Fitting a helical minibinder to a YgiT-type zinc finger protein

The binder covered a surface of its target, a YgiT-type zinc finger protein, formed mostly from loops and short strands. Three phenylalanines offered nonpolar faces for packing, among several acidic side chains.

Target sequence: MNNKKYICPVCGYPELDEAPLIRREDNKNIYSYEKGAPTFVICPCCGTEFGFDDHDSAWEKLRKKWIENGAKWFDEIKKPKEWDFKEQLSNIEKINESE

Starting binder, 94 residues: SPEEERRKFNELIVRNYLKASKTAYEILLRRLELQIDLDMVLENFRKMAYNTLIMIDFVKSVGLPESYVKELEEAAEEFFEGIREAKRKIAEAQ

The two are predicted to dock like this:
Amino acid sequence: MNNKKYICPVCGYPELDEAPLIRREDNKNIYSYEKGAPTFVICPCCGTEFGFDDHDSAWEKLRKKWIENGAKWFDEIKKPKEWDFKEQLSNIEKINESE
Amino acid sequence: SPEEERRKFNELIVRNYLKASKTAYEILLRRLELQIDLDMVLENFRKMAYNTLIMIDFVKSVGLPESYVKELEEAAEEFFEGIREAKRKIAEAQ
Repeated sequence: MNNKKYICPVCGYPELDEAPLIRREDNKNIYSYEKGAPTFVICPCCGTEFGFDDHDSAWEKLRKKWIENGAKWFDEIKKPKEWDFKEQLSNIEKINESE
Repeated sequence: SPEEERRKFNELIVRNYLKASKTAYEILLRRLELQIDLDMVLENFRKMAYNTLIMIDFVKSVGLPESYVKELEEAAEEFFEGIREAKRKIAEAQ
């Protein structure tokens, strides 16, 4: 079993089962077939599908829209009982550190 | 061979998408049945239906077996039914 977890780059959800694509420096979320096939993983919190939703939109723009809409969970079963919105967002800064 | 590796890569793309789409469908169907955030449910069924049609075009363009097209068509039918049911429940709530 692969137990590695990935952090959602949009909302900071820390338990993605599959890797989202990492945003490129050219400010476009473009798949690289040389680095592996896209996973199309869907964040259970913000609902972002990595490979479609982030194709033409920066993760920061998707994050702002998600927050503006009330920071709702896509899969509410996955929501922790004592969910800390700000602590989750802080996980985003950890993405490059765990690489 | 490069052709064989490209085919394996393309098949992995489709299998990854099918796995993700099944998960999305289960989540959206539960929310639809519970009538939770129906506008979000409708928006996401539409998005998934559109994305699934894109994947059908991809499979045809790269020449993968017809069995992938059939699987994607079944997923698309589920997403389209979700659109119809979400619209109906939204109309009933007004």

All structures and outcomes here were computed rather than measured, and real binding may differ.

At the start, the binder's first helix ran from target Ala37, across Phe40, to Phe74, while its second helix lay against target Glu49, Phe52 and Asp53. Each mutant was made from the best design so far and compared with it. Residues belong to the binder unless marked as the target's.

1. The first mutant combined Ala20 to Phe, Arg31 to Glu and Arg88 to Lys, and was predicted to bind far more loosely than the starting design. In the first helix, Ala20 had touched target Phe40, and Arg31 had bonded to target Glu76 and the Trp73 backbone. Arg88, in the third helix, had no lasting contact. The mutant could not be placed reliably on the target, leaving the cause unclear, and was discarded.

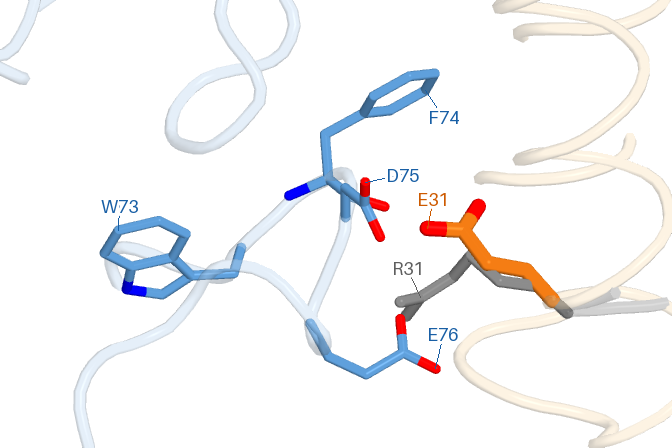
Arg31 to Glu, overlaid on the earlier pose, with the old side chain gray, the new one orange and target Trp73, Phe74, Asp75 and Glu76 blue. Each close-up shows one of several predicted models, with close polar atoms joined by dashes; the text counts only contacts that most of the models share.

2. Ala20 to Phe and Arg31 to Glu, without the third mutation, likely made a far looser binder too. The binder sat differently, and neither new side chain stayed in touch with the target. The pair was thus enough to harm the starting design, which was retained.

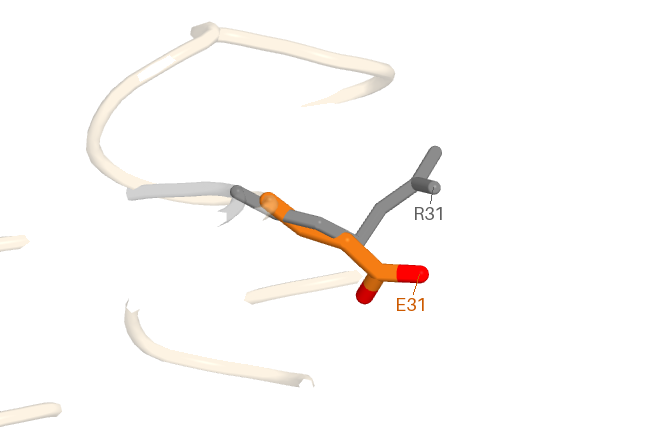
Arg31 to Glu, with the old binder overlaid on the new pose and no target residue near enough to draw.

3. With Phe9 to Pro, Lys19 to Glu and Ile54 to Thr, predicted affinity fell sharply. Phe9 had rested on target Gly36 and Ala37, Lys19 had paired with target Glu18, and Ile54, in the second helix, had met target Phe52. No trustworthy complex emerged. A proline in the helix, a reversed charge and lost nonpolar bulk could each have contributed, and none was kept.

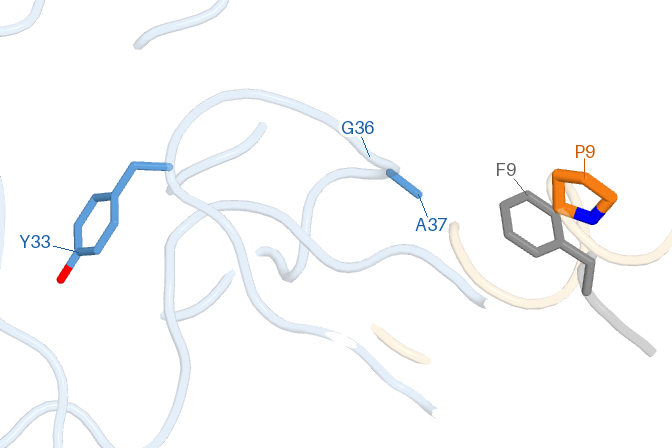
Phe9 to Pro beside target Tyr33, Gly36 and Ala37.

4. With Tyr17 to Phe and Thr52 to Ser, the mutant ranked alongside the starting design in predicted binding. Phe17, in the first helix, lay against target Phe40 and Phe52 as the tyrosine had, suggesting that the hydroxyl was dispensable. Binder position 52 made no consistent contact in either form. The starting design stayed.

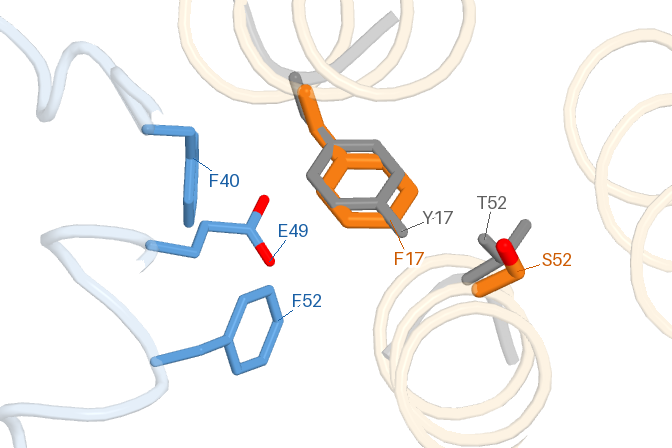
Tyr17 to Phe and Thr52 to Ser, with target Phe40, Glu49 and Phe52.

5. Arg31 to Glu with Met48 to Arg was expected to strengthen the complex. In the second helix, Met48 had merely leaned on target Glu49, whereas Arg48 formed a salt bridge with it, hydrogen-bonded to the target Gly47 backbone and touched target Phe74. Glu31 exchanged the arginine's bonds for one to the target Glu76 backbone, near the like charge of target Asp75. Ile36 gained contact with target Glu76, while Asn51 lost its bond to target Glu49. Charge pairing at position 48 was a plausible, though not isolated, source of the gain. Both mutations were carried forward.

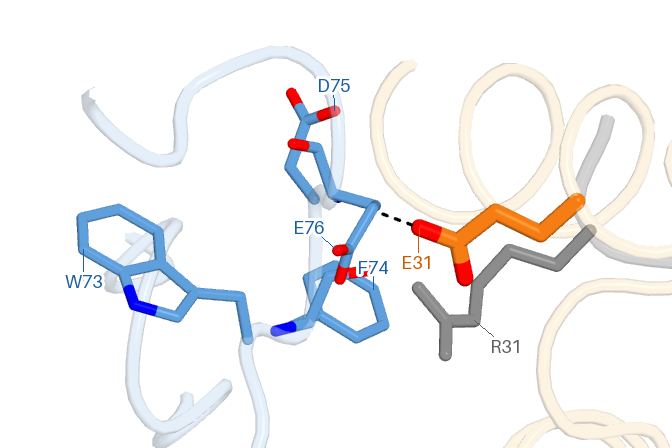
Arg31 to Glu beside target Trp73, Phe74, Asp75 and Glu76.

6. The computed effect of Arg6 to Val, Phe9 to Ile and Ile54 to Trp on binding was strongly unfavorable. Phe9 had spread across target Tyr31, Ser32, Tyr33, Gly36 and Ala37, but Ile9 met only target Arg24. Val6 gave up a faint contact, and Trp54 remained on target Phe52. Losing the broad ring at position 9 may have mattered. All three were dropped.

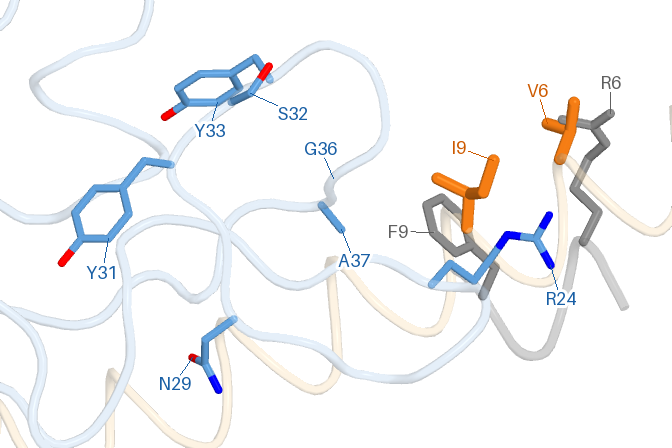
Phe9 to Ile and Arg6 to Val near target Arg24, Tyr31, Tyr33 and Ala37.

7. The mutant carrying Tyr17 to Phe, Ala20 to Phe and Phe58 to Tyr was predicted to bind more tightly, and became the best design so far. Where Ala20 had reached only target Phe40, Phe20 also covered target Glu18, Val41 and Ile42. Asn16 gained a hydrogen bond to target Glu18, and Phe9 moved toward target Ile22 and Arg24. Phe17 kept the same partners and Tyr58 had no regular contact, so fuller packing at position 20 was the likeliest explanation. Phe20 and Glu31 had fared badly together in mutant 2, so their effect apparently depended on other residues, perhaps Arg48.

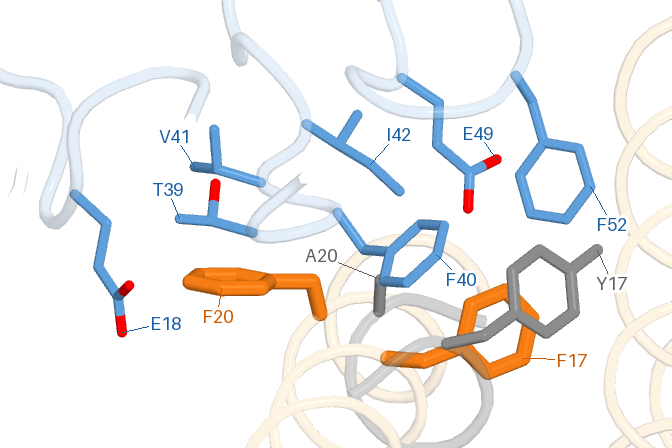
Ala20 to Phe and Tyr17 to Phe with target Glu18, Phe40, Val41, Ile42 and Phe52.

8. Phe20 to Ala and Glu31 to Arg made a far looser binder in the prediction. Arg31 recovered its salt bridge to target Glu76, but Ala20 touched only target Phe40, and Asn16 lost its bonds to target Glu18 and Thr39. The restored charge pair seemingly could not replace the ring, and neither reversion was kept.

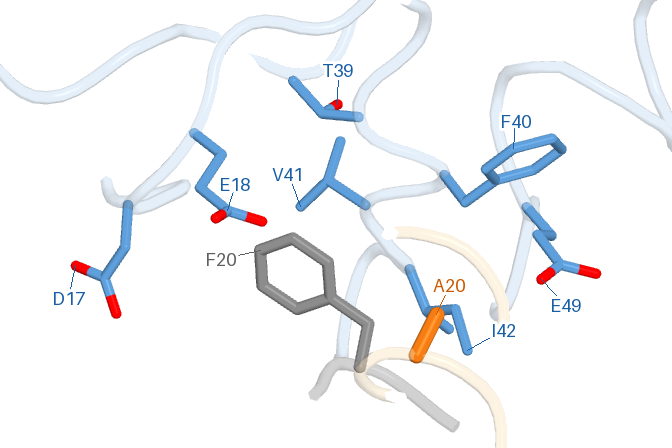
Phe20 to Ala beside target Glu18, Phe40, Val41 and Ile42.

9. After Phe20 to Ala and Glu31 to Asn, modelled affinity dropped steeply. Asn31 bonded to the target Phe74 backbone, but the binder shifted, and Ala20 fell short of target Glu18 and Val41. This second loss with a different residue at 31 again pointed to position 20. The mutant was set aside.

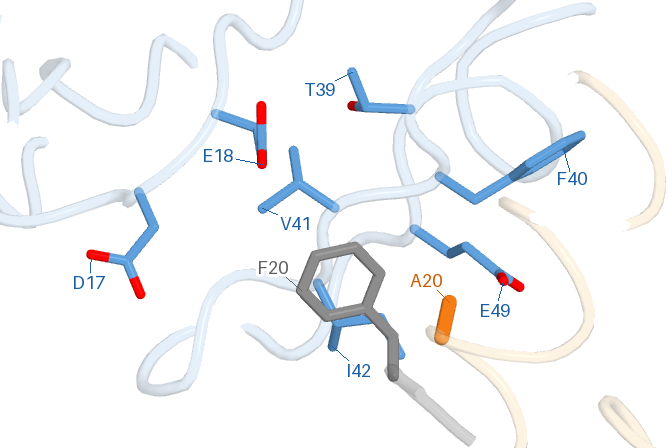
Phe20 to Ala with target Glu18 and Thr39 through Ile42.

10. With Ile13 to Glu, Phe20 to Lys and Asp37 to Glu, predicted binding ranked far below that of the best design so far. The binder shifted, and Lys20 paired with target Glu18 while Lys19 lost that partner. Glu13 only grazed target Phe40, where isoleucine had packed, and loop residue 37 lost its salt bridge to target Lys72. Charges probably suited the nonpolar patch poorly. Nothing was retained.

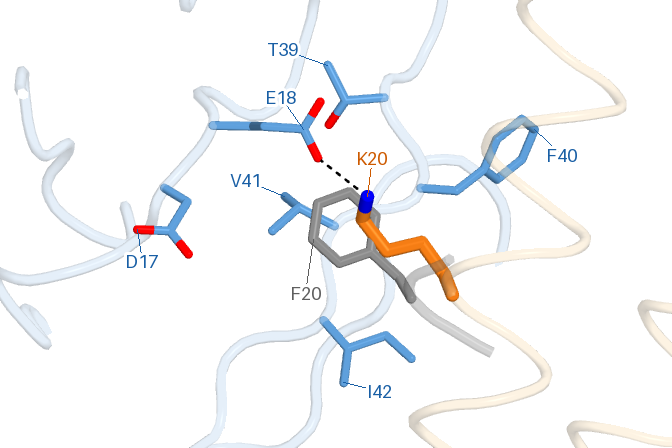
Phe20 to Lys beside target Glu18, Phe40 and Val41.

11. Glu31 to Asn with Asn51 to Leu was expected to weaken the complex greatly, and was rejected. In the best design so far, Asn51 of the second helix again hydrogen-bonded to target Glu49. Leucine still touched target Phe52 but could not supply that bond, and Arg48 lost its link to target Gly47. Disruption of this polar network may have explained the loss.

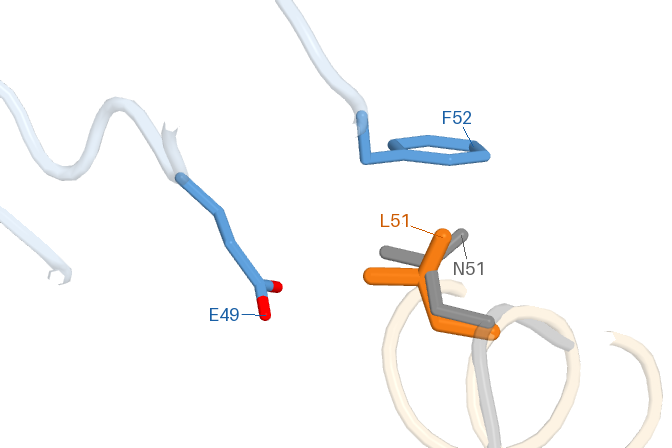
Asn51 to Leu beside target Glu49 and Phe52.

12. For Ile13 to Pro and Asn44 to Leu, the predicted effect on binding was highly unfavorable. Pro13 still met target Phe40, and Leu44 packed more fully on target Phe74, so the contacts did not explain the result. Proline, lacking a backbone amide hydrogen, may have destabilized the first helix. Both were dropped.

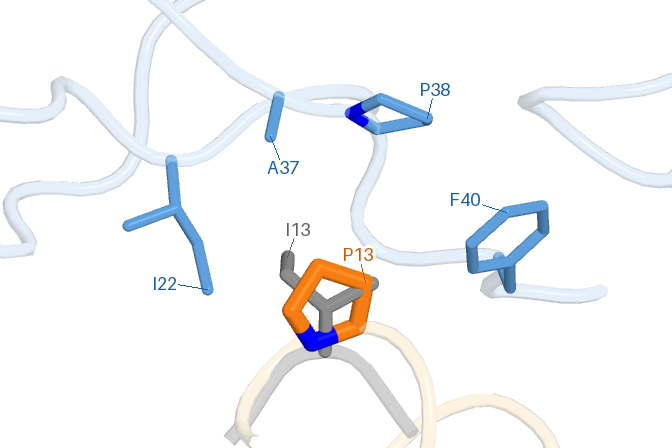
Ile13 to Pro near target Ile22, Ala37, Pro38 and Phe40.

13. Phe17 to Ile and Ile27 to His were evaluated together, giving a much looser predicted binder. Ile17 kept target Phe40 but lost target Phe52, while His27, further along the first helix, kept target Asp75 but lost target Phe74. Reduced cover of two aromatic rings probably counted against the mutant, which was discarded.

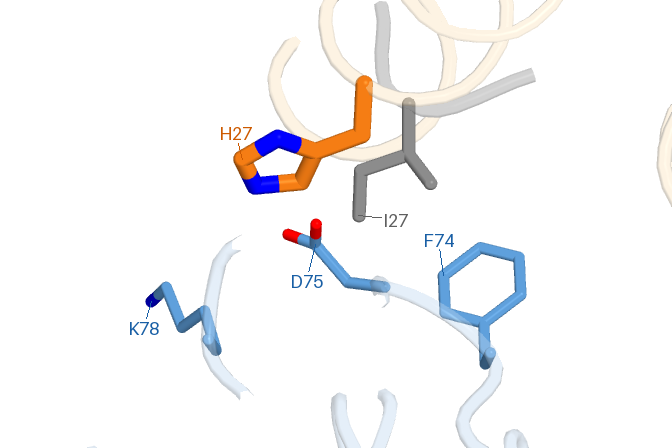
Ile27 to His beside target Phe74, Asp75 and Lys78.

14. Phe9 to Tyr and Leu28 to Tyr greatly loosened modelled binding, and were not kept. Tyr9 held target Ala37 but left target Ile22, Arg23 and Arg24. Tyr28 lost the leucine's contact with target Phe74 and only brushed target Ile42. The larger, more polar side chains may have fitted poorly at either end of the first helix's footprint.

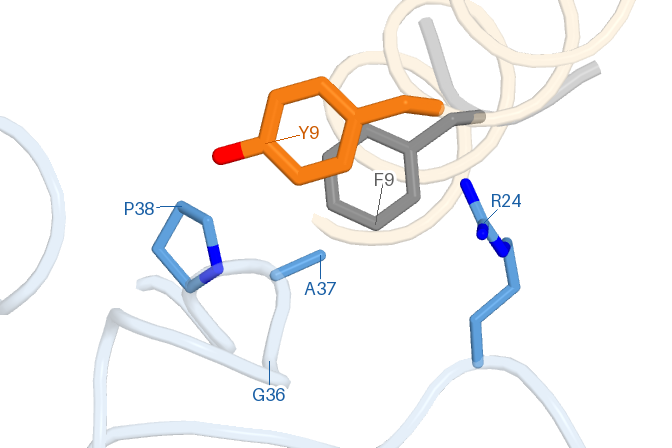
Phe9 to Tyr, with the old binder overlaid on the new pose, near target Arg24, Gly36, Ala37 and Pro38.

15. Following Ala24 to Ile and Arg48 to Met, computed affinity decreased sharply, and no dependable placement was found. Ala24, in the first helix, had lain against target Phe74, where isoleucine might have been too bulky. Methionine could not reproduce the bonds from Arg48 to target Gly47 and Glu49. Either change could have been responsible, and both were abandoned.

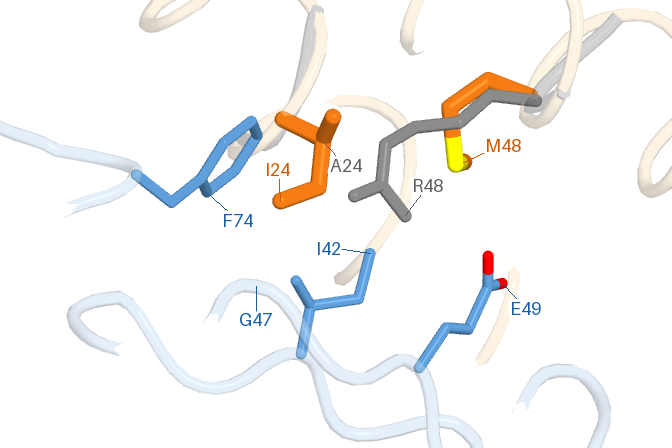
Arg48 to Met and Ala24 to Ile, overlaid on the earlier pose, with target Ile42, Gly47, Glu49 and Phe74.

16. With Phe17 to Trp and Ile27 to Asn, the mutant was predicted to rank far lower as a binder. Trp17 kept both aromatic partners and added a hydrogen bond to target Glu49. Asn27 bonded to the target Phe74 backbone instead of packing against that residue. The new bonds perhaps failed to offset lost nonpolar contact or crowding by tryptophan. The best design so far stood.

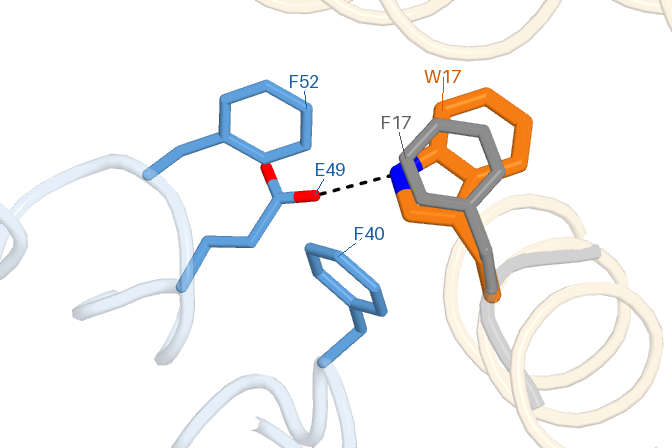
Phe17 to Trp beside target Phe40, Glu49 and Phe52.

17. Phe20 to Ala with Arg48 to Asp was expected to weaken the complex severely. The binder's position was too uncertain to assign contacts. The mutations removed the ring beside target Phe40 and turned the partner of target Glu49 into an acid, which would presumably repel it. Neither was adopted.

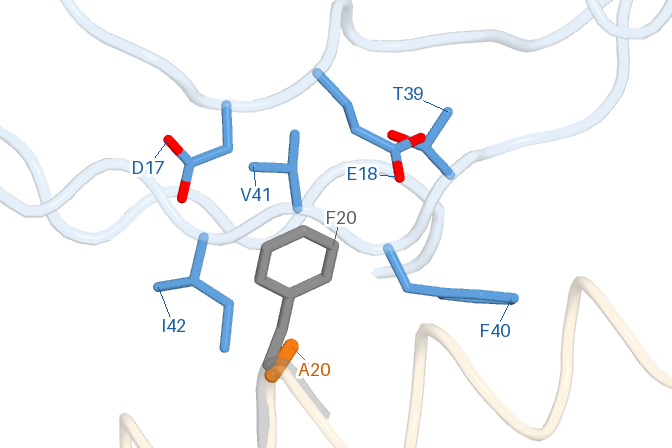
Phe20 to Ala, overlaid on the earlier pose, with target Glu18, Phe40, Val41 and Ile42.

18. Leu12 to Thr and Phe20 to Val had a very unfavorable effect on predicted binding, and were discarded. Thr12 picked up target Ala37, but Val20 reached only target Phe40 and Ile42, and both Asn16 and Lys19 let go of target Glu18. Nonpolar character alone seemed insufficient at position 20 without the reach of a ring.

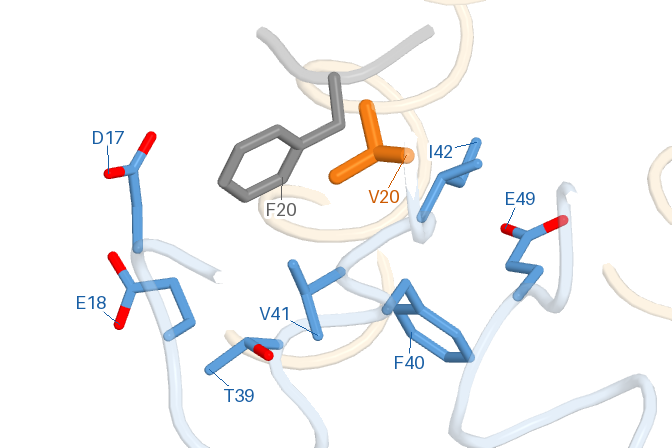
Phe20 to Val beside target Glu18, Phe40, Val41 and Ile42.

The best design overall was mutant 7, carrying Tyr17 to Phe, Ala20 to Phe, Arg31 to Glu, Met48 to Arg and Phe58 to Tyr. Its interface was modelled with confidence, and its predicted binding was far better than at the start.

Final sequence: SPEEERRKFNELIVRNFLKFSKTAYEILLRELELQIDLDMVLENFRKRAYNTLIMIDYVKSVGLPESYVKELEEAAEEFFEGIREAKRKIAEAQ

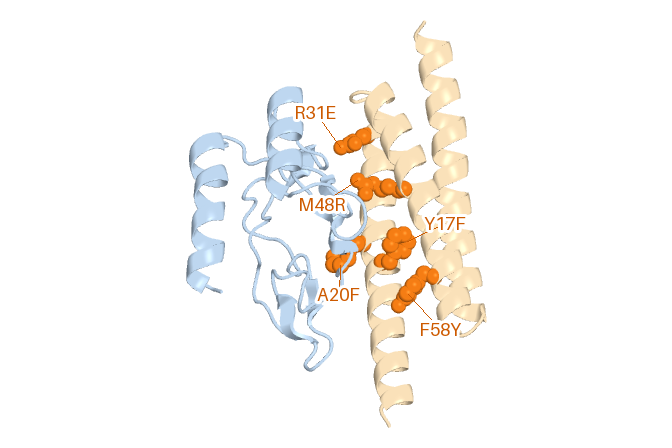
The final complex, with the target pale blue, the binder pale orange and side chains that differ from the start as orange spheres.

Against this target, the predictions favored a first helix with closely fitted nonpolar side chains. Phe20 spanned target Glu18, Phe40, Val41 and Ile42, Ile13 adjoined target Phe40, and Phe or Tyr at 17 bridged target Phe40 and Phe52. Phe9 held one end, while Ala24, Ile27 and Leu28 covered target Phe74 at the other.

They also favored complementary polar residues around this core: Arg48 and Asn51 for target Glu49, Asn16 and Lys19 for target Glu18, and Asp37 for target Lys72. Arg30 and Lys47 paired with target Asp75 and Asp53, respectively, but were never varied. A salt bridge from position 31 appeared unnecessary.

Because mutations came in groups, the warnings about single positions remained inferences. The predictions argued against proline in the first helix, acids facing the target's acids, polar replacements in the nonpolar core, and giving up the ring at 20 or the arginine at 48 once both were in place.